Q: What surface does this nanobody cover on its target, a bacterial cyclase/dehydrase?

A: A largely hydrophobic patch, where helices rich in methionine and leucine meet a stretch of strand and loop. The structures and outcomes here all come from a prediction model, not from binding measurements.

Q: The target sequence is: MIKVGRRCHIEGVTPEQVFATLSDPALISQILPRVQKTELLNRDDVARRARLVTYMSMGGLFGTIRCEGDLTWQDNREIVFTVRTPLPVETRWVLSQAVNGTDLQVIMGIDLAPLLGMMASFVPEKTVADMLGADLETALRGVARQARQTLTARAAA

The starting nanobody, numbered sequentially rather than by an antibody scheme, is: EVQLVESGGGVVQPGRSLRLSCAASGFTIAKYVMHWVRQAPGKGLEWIGNILFEWLTLYNPSLKSLVTISRDDSTNTLYLQMNSLRAEDTAIYYCARSPVPTWEPEDFDYWGKGTLVTVSS

Folding the sequences together gives this model.
């Protein structure tokens, strides 16, 4: 599994506001560059678990891949999304309060072997890590944008 | 009808670089696995690499430092960039298509006719 992490500081928003963005299936497709669509299958707030589907744009032969996975969380502190098939991916978001905003870290692991079979031995880890890193940087900017937009929309109501 | 047409071959001096093109028609290259393969005189086929996604290329480990595969989806064209060419890189270079992630030529469903690259002083 290839793992990549990125972090940022989001000024002027609380961990609760950032968490609301990350836990909203409707907003996930707007922050993750390869997610075209999401579907929430079930949610159990007592257990802090949900079953979520993402439609991942992989391109090429694979096109769009339906990835069904488990979402787990700790309120305002951590969100983890885990897919086992057909593309094993783990995405972990860690939130912490900062002086004037929120510190956000994201760590993503991906295992290409189920899609590629024996071709996986040819995969250059640096190339995949660089692509994931670019995607995570885009995602962090998207979270910041959405967290601010959600705050503004609530204030206008 | 699916067609693959390689171009850009010729005679080149050792140490130089060369870029080959493969113009595809009859299908969208972005929807398939696209490959480069070569065959040196008196040798079998050698898989050079493929492109699986716009951002992921896979290479034969023995060649990975010498080659770069890319594609231009707007022109439906596959490219092979070769650097620091050596006499042992003299071969007919083919582009090919497969409907599956593979390196086995028997799984390639369409081939170009090839372009000859000769590396000599």
């Amino acid at each position: 599994m290839i793992k990549v992490g990125r972090r940022c500081h989001i000024e002027g928003v609380t961990p609760e506001q950032v968490f609301a963005t990350l836990s909203d299936p409707a907003l996930i497709s707007q922050i993750l560059p390869r997610v075209q669509k999401t579907e929430l299958l079930n949610r159990d707030d007592v257990a802090r678990r949900a079953r979520l589907v993402t439609y991942m744009s992989m391109g090429g032969l694979f096109g769009t891949i339906r990835c069904e996975g488990d979402l787990t969380w700790q309120d305002n502190r951590e969100i983890v999304f885990t897919v086992r098939t057909p593309l094993p991916v783990e995405t972990r978001w860690v939130l912490s309060q900062a002086v004037n905003g929120t510190d956000l870290q994201v760590i993503m692991g991906i295992d290409l072997a189920p899609l590629l079979g024996m071709m996986a031995s040819f995969v250059p880890e640096k190339t995949v890590a660089d692509m994931l890193g670019a995607d995570l940087e885009t995602a962090l900017r998207g979270v910041a944008r959405q967290a601010r937009q959600t705050l503004t929309a609530r204030a206008a109501a | 009808e699916v067609q693959l047409v390689e171009s850009g071959g010729g005679v080149v001096q050792p140490g130089r670089s060369l870029r080959l093109s493969c113009a595809a028609s009859g299908f969208t290259i972005a929807k398939y696995v696209m490959h480069w393969v070569r065959q040196a005189p008196g040798k079998g086929l050698e898989w050079i690499g493929n492109i699986l996604f716009e951002w992921l290329t896979l290479y034969n480990p023995s060649l990975k430092s010498l080659v770069t595969i890319s594609r231009d989806d707007s022109t439906n064209t596959l490219y092979l960039q070769m650097n620091s060419l050596r006499a042992e890189d003299t071969a007919i270079y083919y582009c090919a298509r497969s409907p599956v992630p593979t390196w086995e030529p028997e799984d390639f469903d369409y081939w170009g006719k090839g372009t000859l690259v000769t590396v000599s002083s």

In the binder's CDR3, P101 rests against target F62. Is P101->L favourable for binding?

A: No, it is predicted to be unfavourable. The design has no reliable pose, so new contacts are unknown. Proline's ring may be holding the loop in shape.

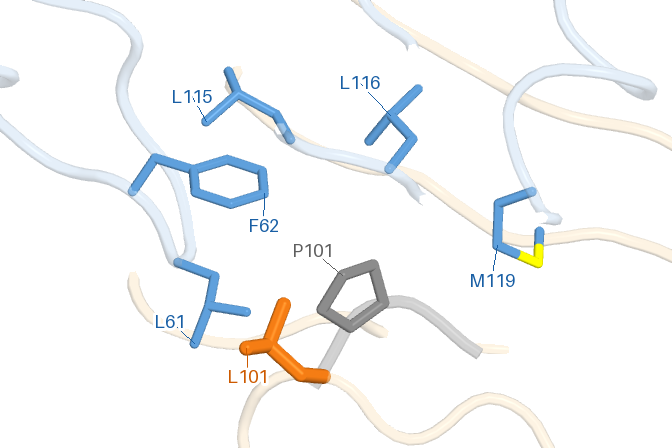
P101->L overlaid on the parent pose near target L61, F62 and L116, with the old side chain gray, the new one orange and target residues blue. Only one of the repeated predictions is pictured each time, with dashes for its possible hydrogen bonds; the text counts only contacts that most of the models share.

Q: CDR3's V100 and T102 graze target L61 and M119, respectively. Do V100->P and T102->S together make a stronger partner?

A: No, a weaker one is expected. The binder's placement is uncertain. Either mutation could alter the loop's shape, and their effects cannot be separated.

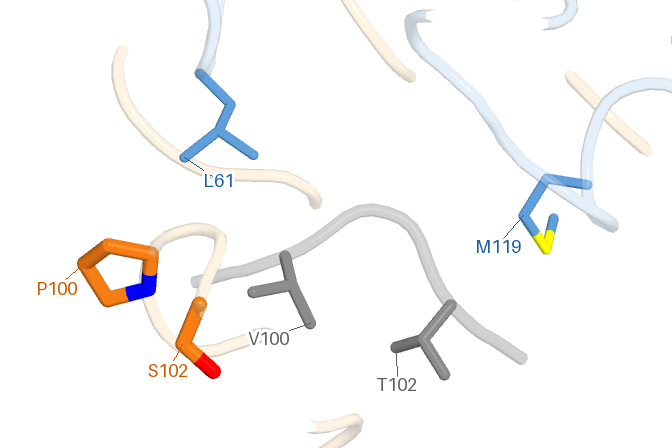
V100->P and T102->S overlaid on the parent pose near target L61 and M119.

Q: CDR1's A30 brushes target G60 and L61, while CDR2's L58 lies against target M119, F122 and V123. Is A30->T with L58->Y harmful or helpful?

A: Very harmful, in the prediction. No dependable pose emerges. Tyrosine may crowd a snug leucine site, though this pair alone cannot assign blame.

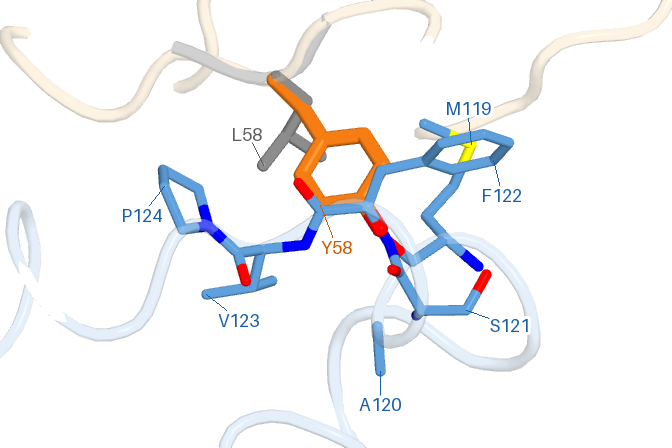
L58->Y overlaid on the parent pose near target M119, F122 and V123.

Q: CDR2's W55 contacts target V128 and M131. True or false: W55->Y would favour binding.

A: False; it is predicted to disfavour binding strongly. The model cannot place this design reliably. Tyrosine's smaller, more polar ring probably covers these hydrophobic residues less well.

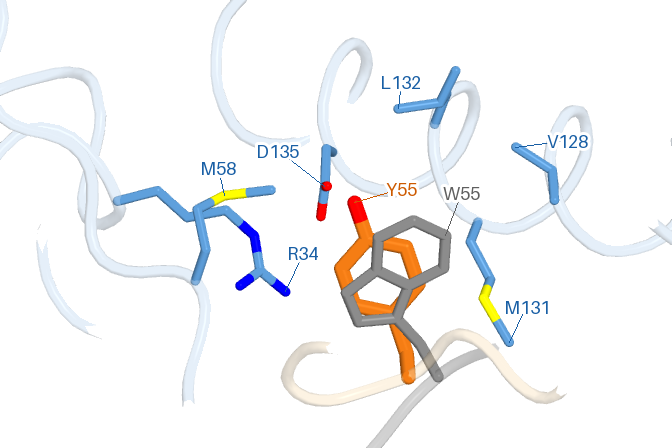
W55->Y with target M58, V128 and M131.

Q: CDR1's A30 lightly touches target G60 and L61, and V33 skims that same leucine. Is A30->E with V33->A favourable?

A: Yes, it is modelled as favourable, and this design becomes the parent sequence. E30 forms a backbone-to-backbone hydrogen bond with target G60, while A33 still only skims target L61. Binder L56 gains target V123, and binder L52 loses target L116. CDR1 may sit better along the strand, but neither mutation can take sole credit.

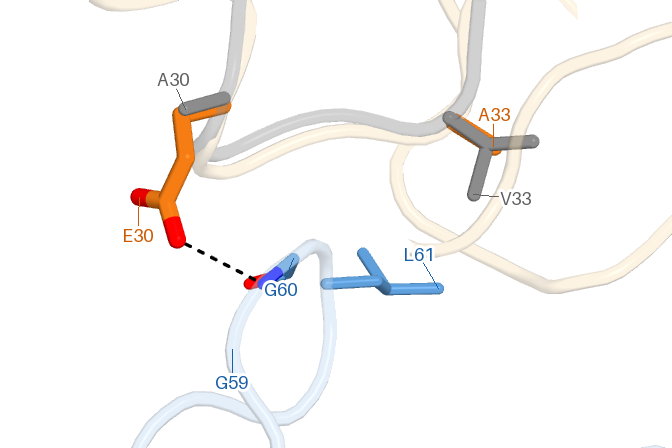
A30->E and V33->A with target G59, G60 and L61.

Q: CDR3's P99 hardly reaches target L61. Does P99->I make a stronger partner than the parent sequence?

A: Yes, a much stronger one is predicted, and the mutation is carried forward. I99 itself still hardly reaches target L61. However, binder A33 now packs against that leucine, and binder L52 makes a backbone-to-backbone hydrogen bond with it and regains target L116. The benefit looks indirect: removing proline's constraint may let neighbouring loops settle.

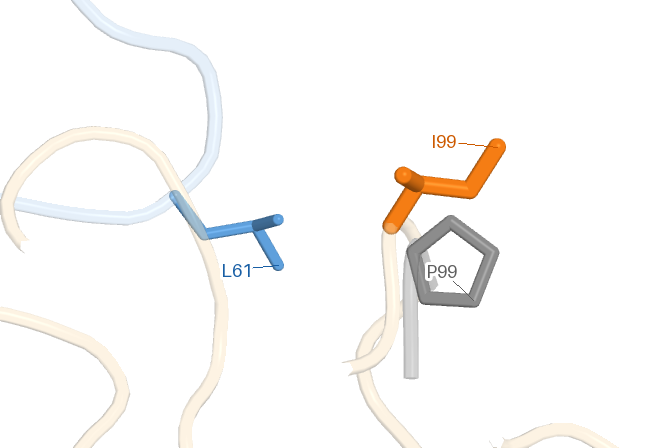
P99->I with target L61.

Q: CDR2's F53 now lies against target M58, G60, L61 and L116. Is F53->A harmful or helpful?

A: Helpful, by prediction, so it joins the parent sequence. Binder A53, L52 and W55 all pack against target F62. Binder E30 now bonds to the target G60 backbone through its side chain instead of its own backbone. Binder L52 loses target L116, and binder E54 loses a salt bridge to target R34. Removing the ring plausibly lets CDR2 close around the target's phenylalanine.

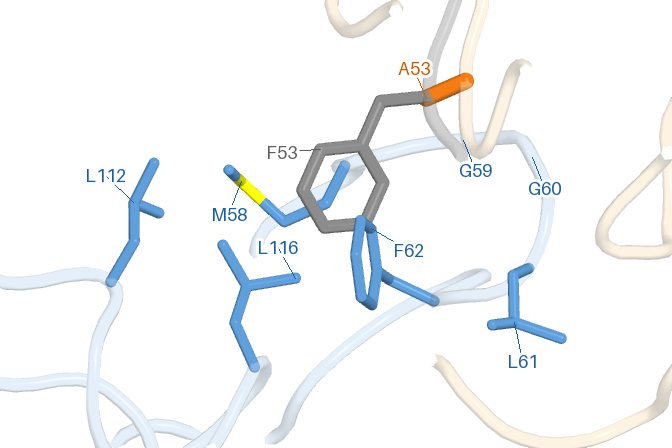
F53->A with target M58, G60, L61, F62 and L116.

Q: CDR1's K31 grazes target G60 and L61. True or false: K31->I would favour binding.

A: False; predicted binding is about the same, and K31 stays. Isoleucine grazes the same residues, while binder E30 loses its hydrogen bond to target G60. Position 31 seems too peripheral to reward extra hydrophobicity.

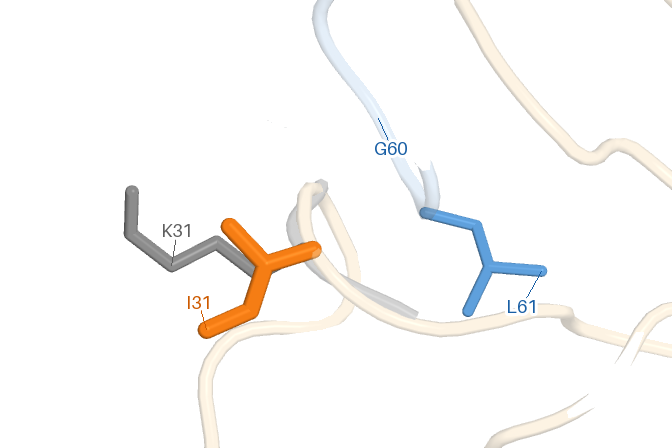
K31->I with target G60 and L61.

Q: CDR3's T102 has only slight contact with target M119. Is T102->I favourable?

A: No, it is computed to be highly unfavourable. The binder shifts, I102 finds no steady contact, and binder W103 loses target M119 and F122. Threonine may support the loop that presents W103.

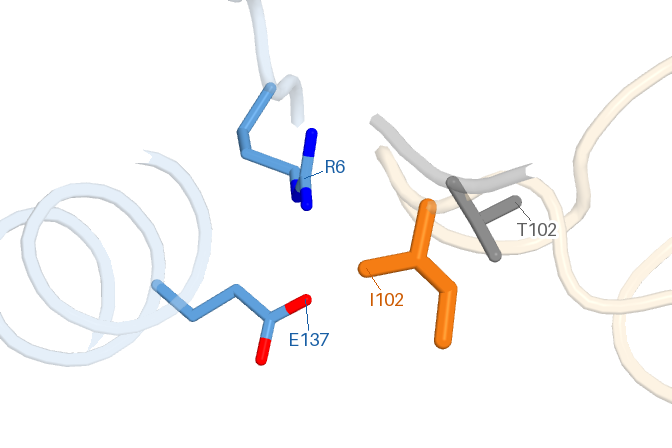
T102->I, with the old binder overlaid on the new pose, near target R6 and E137.

Q: CDR1's E30 hydrogen-bonds to the backbone of target G60. Does E30->D make a stronger partner?

A: No, an equivalent one is expected, so E30 stays. D30 bonds to the same glycine through its backbone, suggesting that side-chain length matters little here.

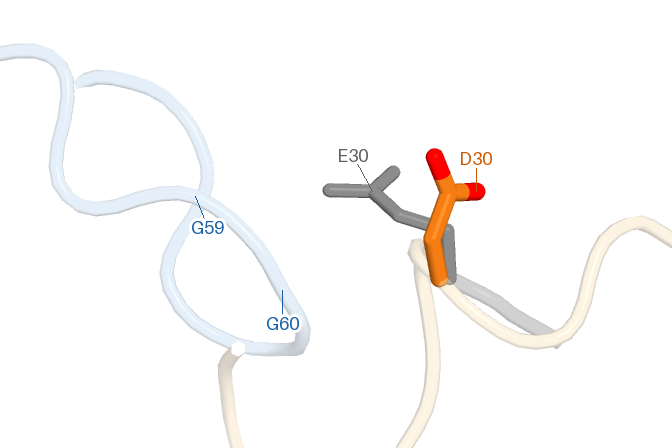
E30->D with target G59 and G60.

Q: CDR2's Y59 just brushes target F122. Is Y59->W harmful or helpful?

A: Very harmful, according to the model. No trustworthy pose results, and so slight an original contact does not explain the loss.

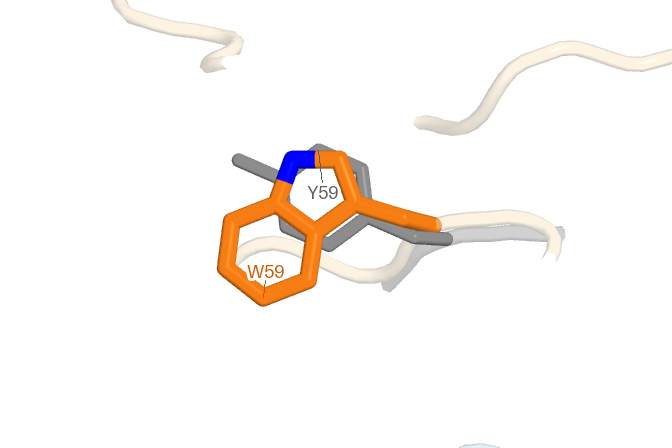
Y59->W overlaid on the parent pose, with no target residue close enough to draw.

Q: CDR3's P101 now sits against target L61 and L116. True or false: P101->A would favour binding.

A: False; it is expected to disfavour binding sharply. The pose is unresolved. With both leucine and alanine faring worse, proline's rigid shape probably matters more than size.

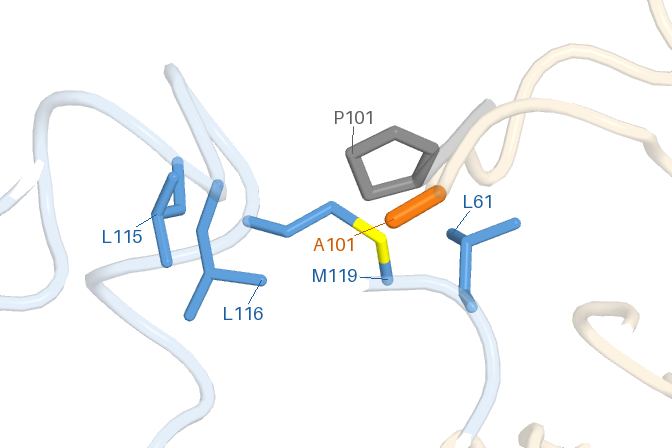
P101->A overlaid on the parent pose near target L61, L115 and L116.

Q: CDR1's Y32 skims target L61, which binder P101 contacts along with target L116. Is Y32->R with P101->L favourable?

A: No, it is predicted to be very unfavourable. The binder has no convincing placement. Losing the proline hurts in other designs and probably contributes here; arginine's share is unknown.

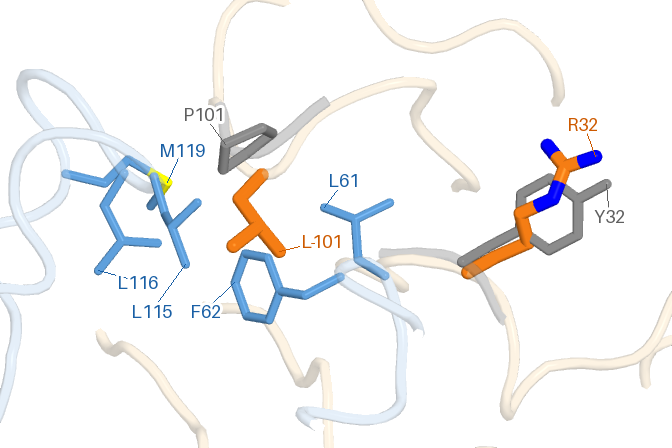
Y32->R and P101->L overlaid on the parent pose near target L61, F62 and L116.

Q: Binder E30 bonds to target G60, and CDR2's L56 rests on target F62 and L116. Does E30->D with L56->Y make a stronger partner?

A: No, a far weaker one is predicted, with no reliable pose. Since E30->D alone is neutral, L56->Y is the likely cause, perhaps through crowding.

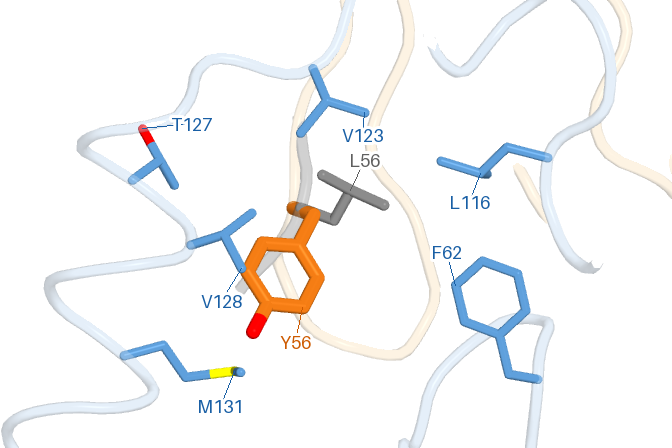
L56->Y overlaid on the parent pose near target F62, L116 and V123.

Q: Binder L58 still contacts target M119, F122 and V123. Is L58->Y alone harmful or helpful?

A: Very harmful to the modelled complex. The pose is again uncertain. This mutation suffices for a large loss, probably because a bulky, hydroxyl-tipped ring fits this nonpolar site poorly.

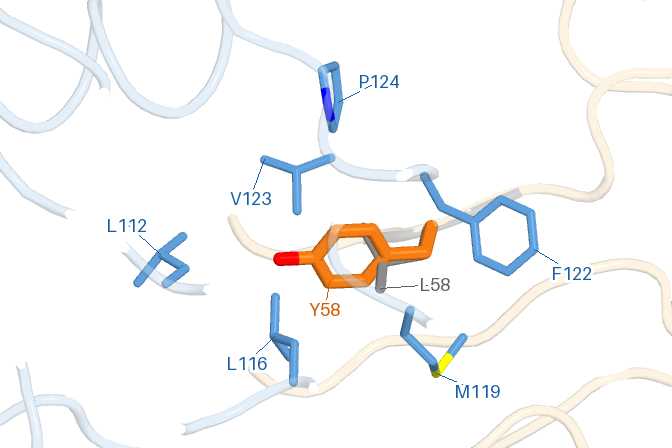
L58->Y overlaid on the parent pose near target M119, F122 and V123.

Q: CDR1's A33 nestles against target L61. True or false: A33->E would favour binding.

A: False; it is computed to disfavour binding heavily. No clear pose emerges. Glutamate would likely force a longer, charged group against the leucine.

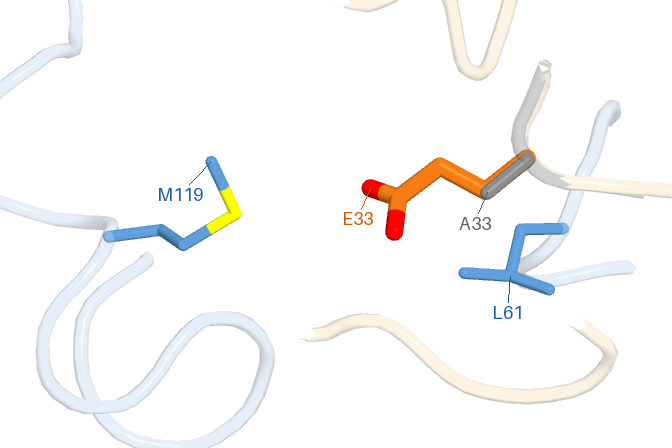
A33->E overlaid on the parent pose near target L61 and M119.

Q: Which design is best overall?

A: The one carrying A30->E, V33->A, F53->A and P99->I, which is predicted to be far better than the start and has a confidently modelled interface: EVQLVESGGGVVQPGRSLRLSCAASGFTIEKYAMHWVRQAPGKGLEWIGNILAEWLTLYNPSLKSLVTISRDDSTNTLYLQMNSLRAEDTAIYYCARSIVPTWEPEDFDYWGKGTLVTVSS

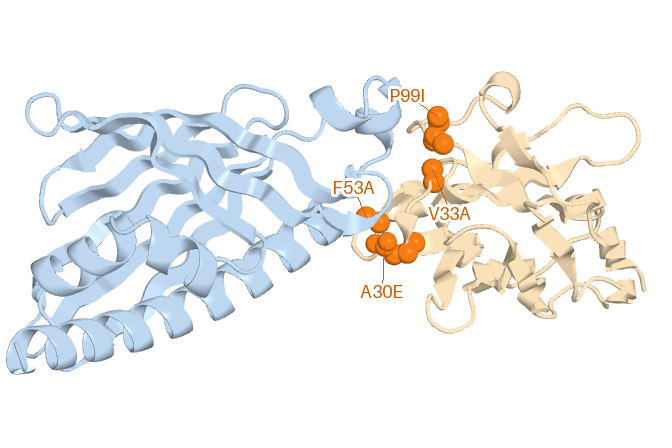
The final complex, with the target pale blue, the binder pale orange and side chains that differ from the start as orange spheres.

Q: What does this target want from a binder?

A: The predictions favour closely fitted hydrophobic packing, edged by hydrogen bonds from binder E30, L52 and W55 to the backbone of target G60, L61 and M58, respectively. Small residues at binder positions 33 and 53 appear to leave room for target L61 and F62, and either acidic residue serves at binder position 30.

Binder W55 supplies a broad ring for target M58, F62, L112 and M131, and binder L56 covers target F62 and L116. Binder W47, L58 and W103 gather around target M119 and F122, with binder P61 also meeting the latter. In CDR3, the predictions favour isoleucine at 99, proline at 101 and threonine at 102.

They argue against glutamate at binder position 33, tyrosine at 55, 58 and probably 56, and tryptophan at 59. Light contact does not make a position safe to change: binder residues 59, 99 and 102 scarcely meet the target, yet each strongly affects predicted binding.